Student: The target is a carrier domain-containing protein from a Caulobacteraceae bacterium: MDGACPQRAPGERIGGMVAELLAKKGLPPVERDQNLRDAGLASLDIVHLMLAVEDDFGLVVPQDRMTPEAFRSIAAIEALVASLA

The starting binder is: SPEEERARAVMKALEWIKDDLGEVYDYLMELAREAAERSGEPEILGDLEVSKLILDIARELHEIKDPEERERALKEKRRELREEVDKAIERRRQ

This is the structural model for those sequences.
């Protein structure tokens, strides 16, 4: 769906990507700091999310930032994106 | 280059989940090696469309439980990846 707001906060964009992935898998929404693996996302889902984030923000995540901690939660991904911008 | 960074990041991410992927990981490494050989450029794996296709292949192969069915799917995916690599080579020469 095309949003009416031309610019969403990075956290809202990340949350939207996570929510879409969860809905696709039939899983309930998560809180910002909830562990995504504990919420039911498989490891491969997290890697797909990584590419989705790079595509959406026009970023390339360096390999030394490619850690389970960086993609643990929506909040962790927000921090990663902020550090790269 | 951005493609070099993405290639390394994608490979690291696949290694991170290697145990979850099982034998699919070995298939993906073989596909990655073939792509690098075909292009002569290991960073071809960092082309966004190539990276997306590799991850889609990972998901599709991982969902197939029958080994014979997985092998047949691998043949088709190898062809698809080869075509996307050729497109990526063309994009880089523009």
């Amino acid at each position: 769906m095309d949003g009416a707001c031309p610019q969403r906060a990075p956290g809202e964009r990340i949350g939207g990507m996570v929510a879409e992935l969860l809905a696709k898998k039939g899983l309930p929404p998560v809180e910002r700091d909830q562990n995504l693996r504990d919420a039911g996302l498989a490891s491969l889902d997290i890697v797909h999310l990584m590419l989705a984030v790079e595509d959406d923000f026009g970023l390339v995540v360096p390999q030394d930032r490619m850690t389970p901690e960086a993609f643990r939660s929506i909040a962790a991904i927000e921090a990663l994106v902020a550090s790269l911008a | 280059s951005p493609e070099e960074e993405r290639a390394r990041a994608v490979m690291k991410a696949l290694e991170w989940i290697k145990d979850d992927l099982g034998e699919v990981y070995d298939y993906l490494m073989e596909l990655a090696r073939e792509a690098a050989e075909r292009s002569g450029e290991p960073e071809i794996l960092g082309d966004l469309e190539v990276s997306k296709l590799i991850l889609d292949i990972a998901r599709e192969l991982h969902e197939i439980k029958d080994p014979e069915e997985r092998e047949r799917a691998l043949k088709e995916k190898r062809r698809e990846l080869r075509e996307e690599v050729d497109k990526a080579i063309e994009r880089r020469r523009q």

Tutor: All structures and binding effects discussed here are computed rather than measured.

Student: What does Arg8Thr do in the binder's first helix?

Tutor: Arg8 rests against the target's Gln63. With threonine, predicted affinity is essentially unchanged. Thr8 keeps that contact, so arginine's length and charge seem dispensable, and the starting binder remains the template.

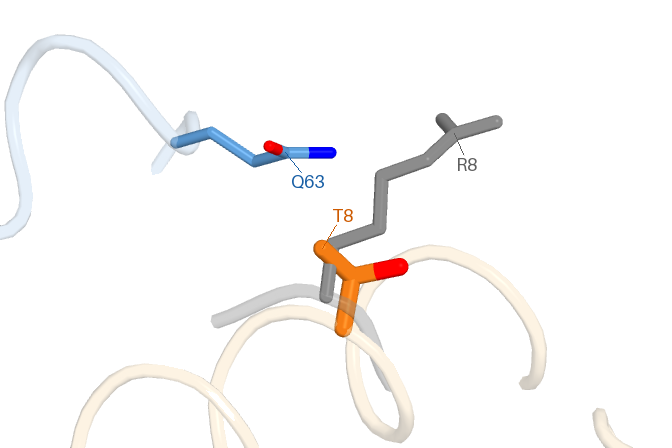
Arg8Thr beside Gln63, with the old side chain gray, the new one orange and target residues blue. The close-ups each come from a single predicted structure, whose polar contacts are dashed; the text follows the consensus of the predictions, so the two can differ.

Student: And Arg8Gln + Lys12Pro + Asp20Ser?

Tutor: Arg8 and Lys12 touch the target's Gln63, and Lys12 also meets Met66. Asp20 forms a salt bridge with target Arg37 and a hydrogen bond with Ser43. Predicted affinity falls sharply, with no reliable binding arrangement. Proline may disrupt the helix and serine cannot form the salt bridge, but their effects are inseparable here.

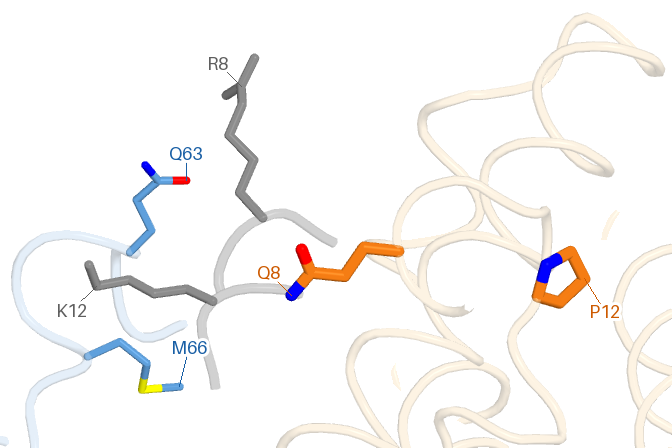
Lys12Pro and Arg8Gln, overlaid on the earlier pose, near target Gln63 and Met66.

Student: What about Arg59Phe, in the third helix?

Tutor: Arg59 lies against the target's Leu44 and His48, hydrogen-bonding to the latter. Predicted affinity holds steady, so the template stays. Phe59 loses that bond but also reaches target Val47 and Leu51, while binder Ser51 and Lys52 leave Leu51. The gains and losses may cancel.

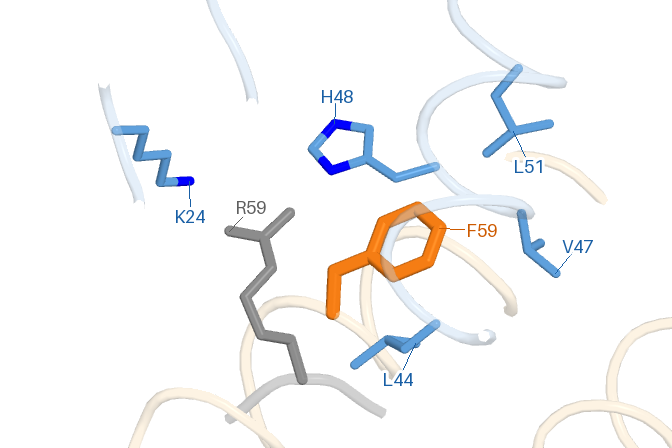
Arg59Phe with target Leu44, Val47, His48 and Leu51.

Student: How does Arg8Leu + Trp16Tyr + Arg59Leu fare?

Tutor: Besides the arginines, this replaces Trp16, which covers the target's Ile46, Val47 and Pro68. Predicted affinity is lower, and the binder's placement is uncertain. Since both arginine positions tolerate another residue, the smaller ring at 16 is a suspect, though unproven.

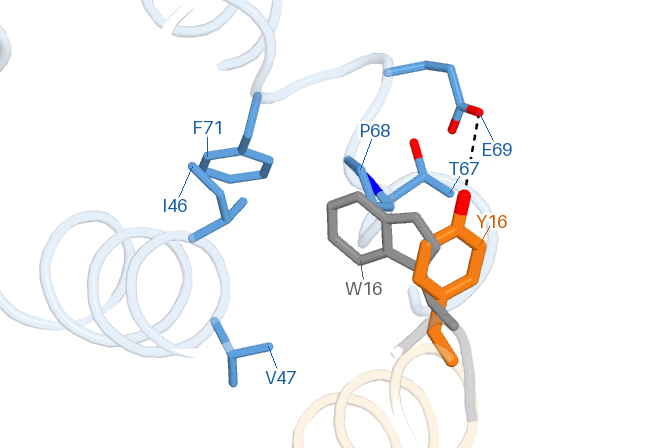
Trp16Tyr with target Ile46, Val47, Pro68 and Phe71.

Student: What happens with Ala9Ile + Ala13Val + Ala58Met?

Tutor: These alanines touch the target's Met66, Val47 and Leu44, respectively. Predicted affinity falls steeply, and no dependable complex emerges. Alanine lets a helix approach closely, so any of the larger side chains could hold the surfaces apart.

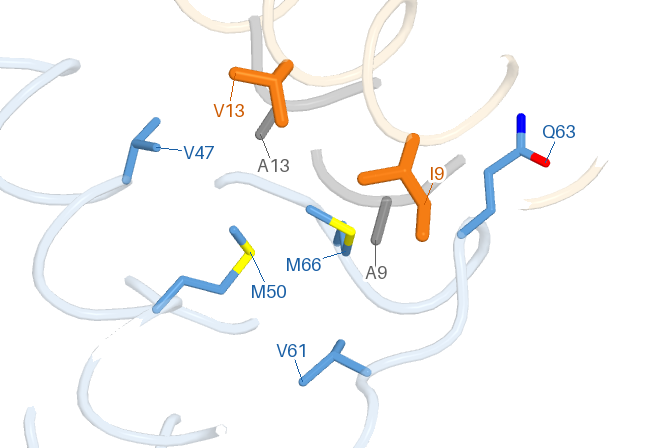
Ala9Ile and Ala13Val near target Val47, Met50 and Met66.

Student: And Leu55Gln alone?

Tutor: Leu55, in the third helix, nestles among the target's Val47, His48 and Leu51, with a backbone hydrogen bond to His48. Glutamine makes predicted affinity much lower and leaves the pose unresolved. A polar amide probably suits this largely greasy patch poorly.

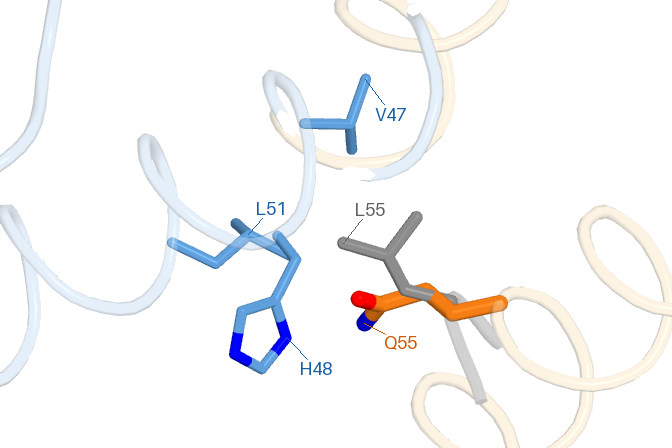
Leu55Gln with target Val47, His48 and Leu51.

Student: What comes of Arg6Ile + Leu48Val + Asp56Ile?

Tutor: Arg6 pairs with the target's Glu54 and leans on Val60. Leu48 and Asp56 only graze target Asp55 and His48, respectively. There is a large fall in predicted affinity, without a trustworthy pose. Losing the salt bridge could contribute, as could adding β-branched residues, which favor helices less than leucine does.

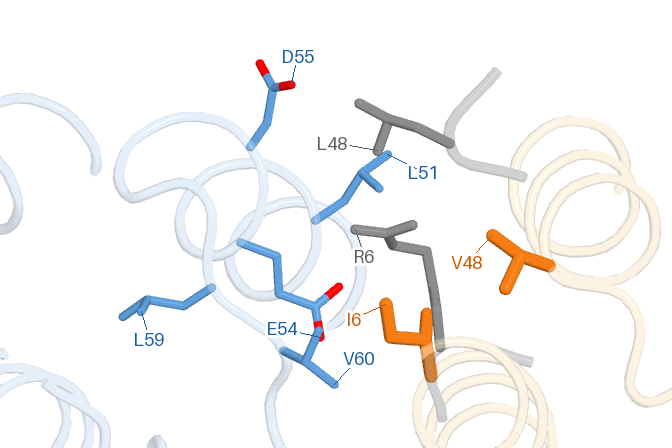
Arg6Ile and Leu48Val near target Glu54, Asp55 and Val60.

Student: How about Ala9Leu + Lys12Ile + Leu48Tyr?

Tutor: Ala9 and Lys12 share the target's Met66, Lys12 also touches Gln63, and Leu48 brushes Asp55. Predicted affinity falls, and the docking is uncertain. Crowding at position 9 is plausible, but this design cannot isolate it.

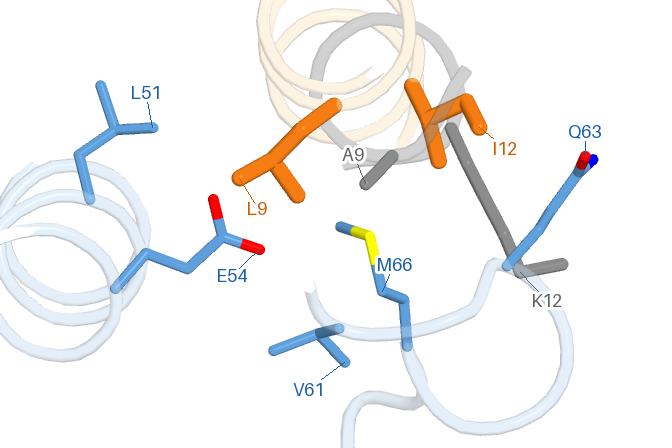
Ala9Leu and Lys12Ile near target Gln63 and Met66.

Student: What does Arg6Gln do by itself?

Tutor: It replaces the partner of the target's Glu54 and Val60. Predicted affinity is lower, with no convincing pose. Glutamine can hydrogen-bond but is shorter and neutral, suggesting that charge or reach matters here.

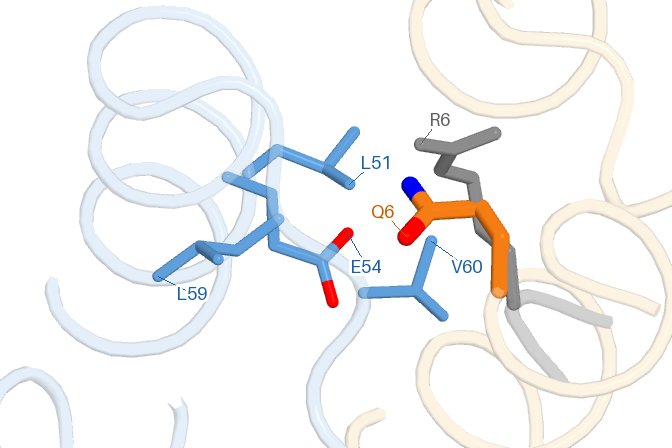
Arg6Gln, overlaid on the earlier pose, near target Glu54 and Val60.

Student: And Leu55His?

Tutor: This again changes the leucine against the target's Val47, His48 and Leu51. Predicted affinity falls, and the model cannot place the binder confidently. Histidine, like glutamine, brings polar atoms to a spot that seems to prefer hydrocarbon.

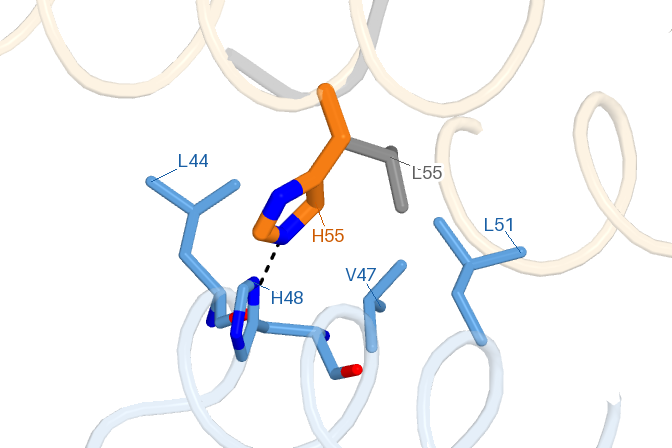
Leu55His with target Leu44, Val47, His48 and Leu51.

Student: What about Arg6Ala + Ala13Val + Asp56Asn?

Tutor: Arg6 holds the target's Glu54, Ala13 sits on Val47, and Asp56 skims His48. The design has lower predicted affinity and a doubtful pose. Removing arginine might be enough to explain that, so valine's own effect remains unknown.

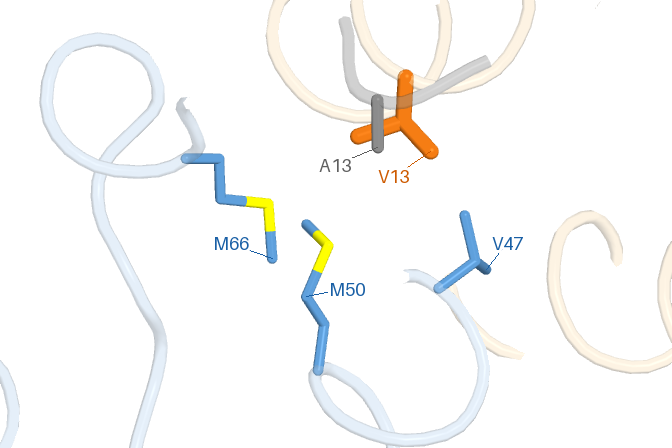
Ala13Val with target Val47, Met50 and Met66.

Student: How does Lys12Ile fare alone?

Tutor: Lys12 spans the target's Gln63 and Met66. Predicted affinity barely moves, and the template is still the starting binder. Ile12 retains only Gln63, while binder Leu48 settles against target Asp55. This tolerance suggests that the earlier loss involved Ala9Leu or Leu48Tyr.

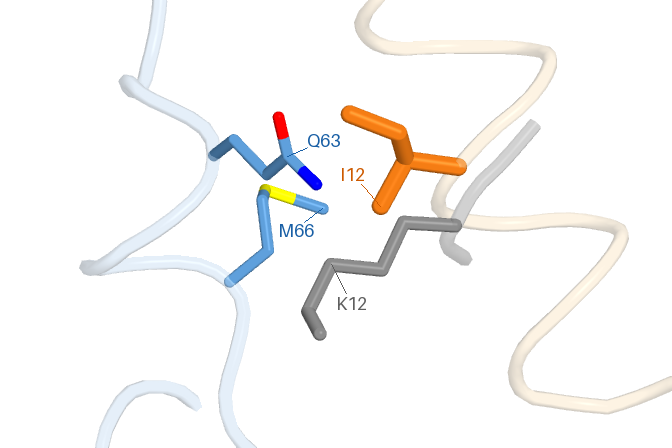
Lys12Ile beside target Gln63 and Met66.

Student: And Ile17Thr + Asp20Glu + Arg59Tyr?

Tutor: Ile17 touches the target's Ser43, Leu44 and Val47, Asp20 engages Arg37 and Ser43, and Arg59 meets Leu44 and His48. Predicted affinity rises greatly, and this design becomes the template.

Thr17 keeps Ser43 and Leu44 but releases Val47. Glu20 lacks the salt bridge in this model, yet hydrogen-bonds to both the side chain and backbone of Ser43. Tyr59 lies on Leu44 and His48 and hydrogen-bonds to target Asp45, which phenylalanine's side chain cannot do. Better polar pairing around the hydrophobic patch may explain the gain, though the edits share the credit.

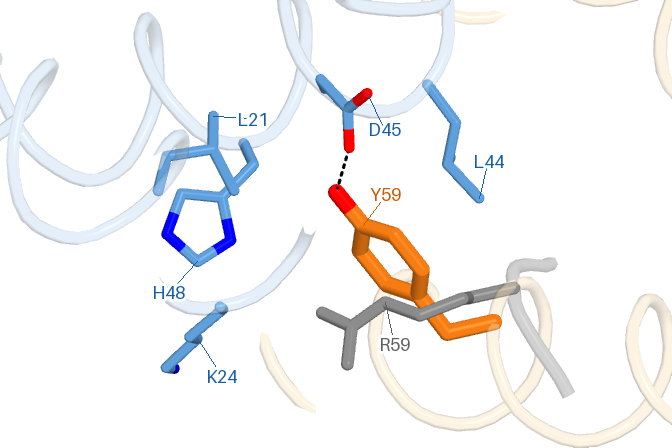
Arg59Tyr with target Leu44, Asp45 and His48.

Student: On that template, what does Pro2Gln + Lys12Arg + Ala58Leu do?

Tutor: Pro2 grazes the target's Val60, Lys12 touches Met66 and now hydrogen-bonds to Gln63's backbone, and Ala58 faces Leu44. Predicted affinity is far lower, with no credible pose. Leucine may be too bulky at 58, but the other edits could also matter.

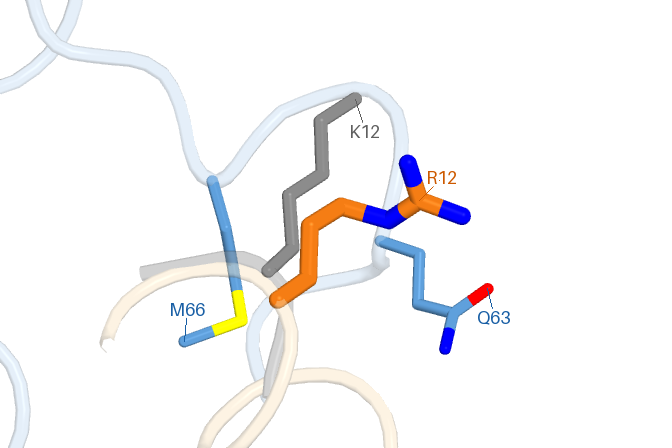
Lys12Arg beside target Gln63 and Met66.

Student: And Leu48Pro?

Tutor: Leu48, in the third helix, now rests on the target's Asp55. Predicted affinity falls heavily. Pro48 makes no lasting target contact, and binder Arg6 loses its hold on target Leu59 and Val60, although binder Leu21 and His62 gain Leu44. Proline may distort the helix and shift the whole interface.

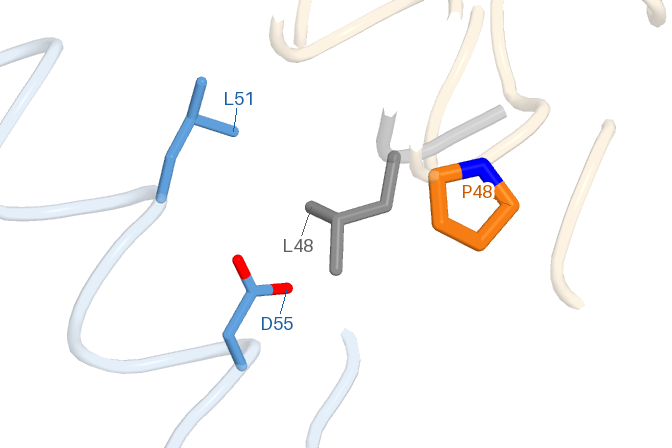
Leu48Pro near target Leu51 and Asp55.

Student: What happens with Ala9Gly?

Tutor: Ala9 sits against the target's Met66. Predicted affinity is higher, so this edit joins the template. Gly9 only brushes target Met50, Gln63 and Met66. Binder Arg6, however, gains a salt bridge with target Asp55 and switches its hydrogen bond from Leu59's backbone to Leu51's, while Lys12 and Trp16 lose hydrogen bonds. Removing the methyl group may let the helix seat better, despite glycine's usual cost to helix stability.

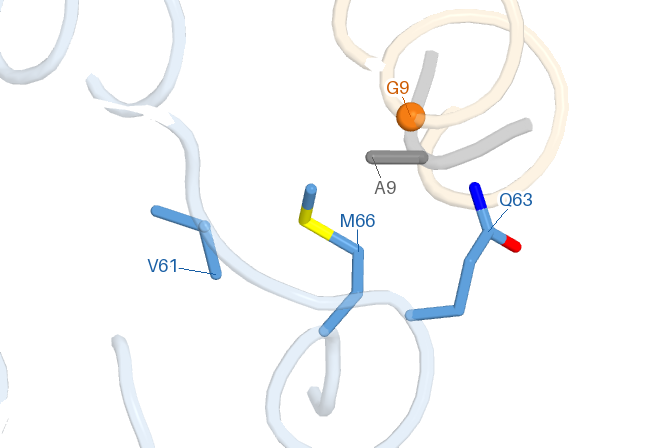
Ala9Gly near target Val61, Gln63 and Met66.

Student: What about going back with Glu20Asp?

Tutor: In this template, Glu20 forms a salt bridge with the target's Arg37 and hydrogen-bonds to Ser43's side chain and backbone. Predicted affinity falls. Asp20 keeps the salt bridge and the side-chain bond but misses the backbone, so glutamate's extra reach probably matters.

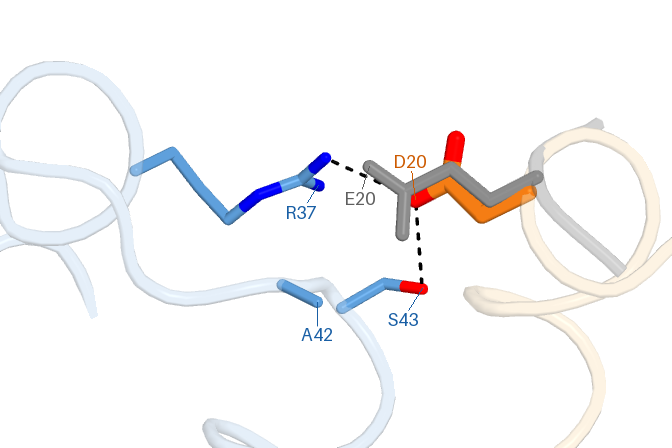
Glu20Asp with target Arg37, Ala42 and Ser43.

Student: And Arg6Met + Val10Ala + Ala58Ile?

Tutor: Arg6 engages the target's Glu54, Asp55, Val60 and Leu51's backbone. Val10 touches Leu51, and Ala58 touches Leu44. Predicted affinity is much lower, and the pose is unreliable. Lost charge, reduced packing and added bulk could each contribute.

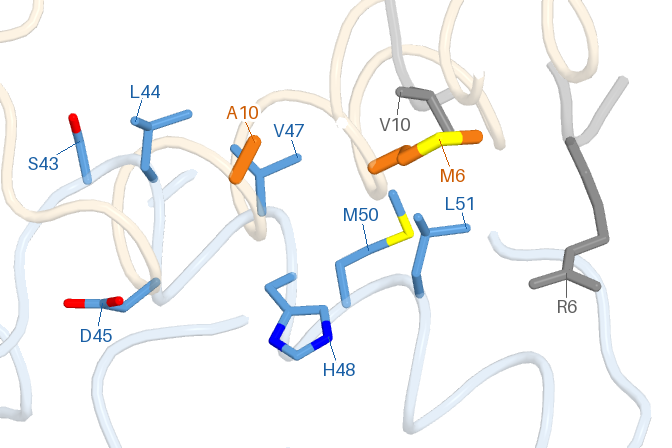
Arg6Met and Val10Ala, overlaid on the earlier pose, with target Val47, Met50 and Leu51.

Student: How does Arg6His fare?

Tutor: It replaces the arginine bridging the target's Glu54 and Asp55. Predicted affinity falls a long way. His6 manages only a hydrogen bond to Glu54, and binder Val10 and Lys52 leave target Leu51. Shorter and mostly neutral, histidine apparently cannot satisfy this acidic patch.

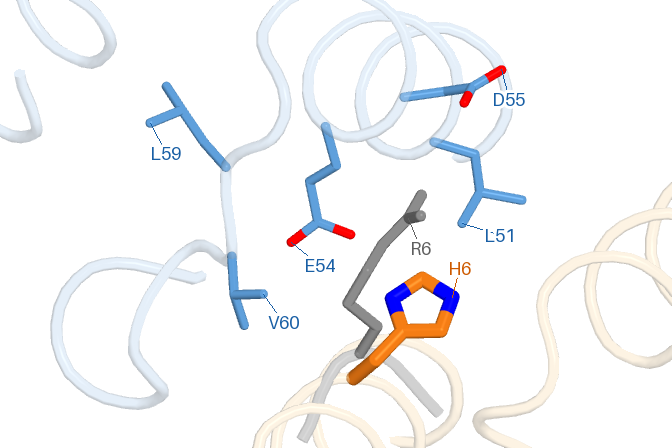
Arg6His with target Leu51, Glu54, Asp55 and Val60.

Student: Which design is best overall?

Tutor: The one carrying Ala9Gly + Ile17Thr + Asp20Glu + Arg59Tyr. Its interface is confidently modelled, and its predicted affinity is far higher than the starting binder's.

Its sequence is: SPEEERARGVMKALEWTKDELGEVYDYLMELAREAAERSGEPEILGDLEVSKLILDIAYELHEIKDPEERERALKEKRRELREEVDKAIERRRQ

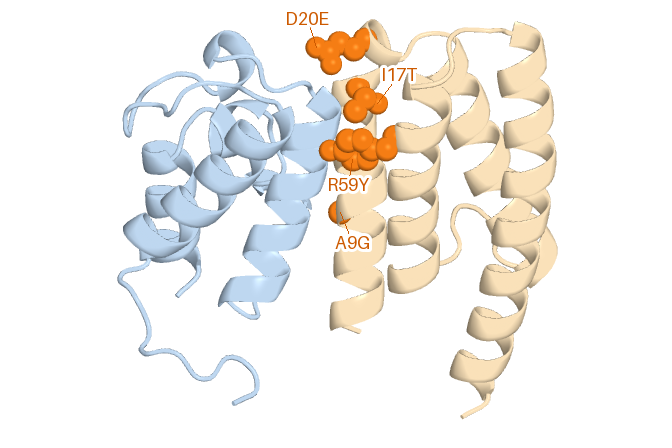
The final complex, with the target pale blue, the binder pale orange and side chains that differ from the start as orange spheres.

Student: What does this target want from a binder?

Tutor: The predictions favor a hydrophobic center with polar anchors around it. Binder Leu55 covers target Val47 and His48, while Trp16 spreads over Ile46, Met66, Pro68 and Phe71. At one end, the long, positive Arg6 pairs with target Glu54 and Asp55. At the other, Glu20 reaches target Arg37 and Ser43's backbone. Thr17 and Tyr59 fit around target Leu44, with tyrosine bonding to Asp45, though neither has a separately established benefit.

Binder position 9 favors glycine over alanine, and small residues look safest at 13 and 58, although that evidence comes from combined edits. Positions 8 and 12 tolerate some change. The predictions argue against proline within these helices, polar replacements for Leu55, shortening Glu20 and removing the charge at position 6.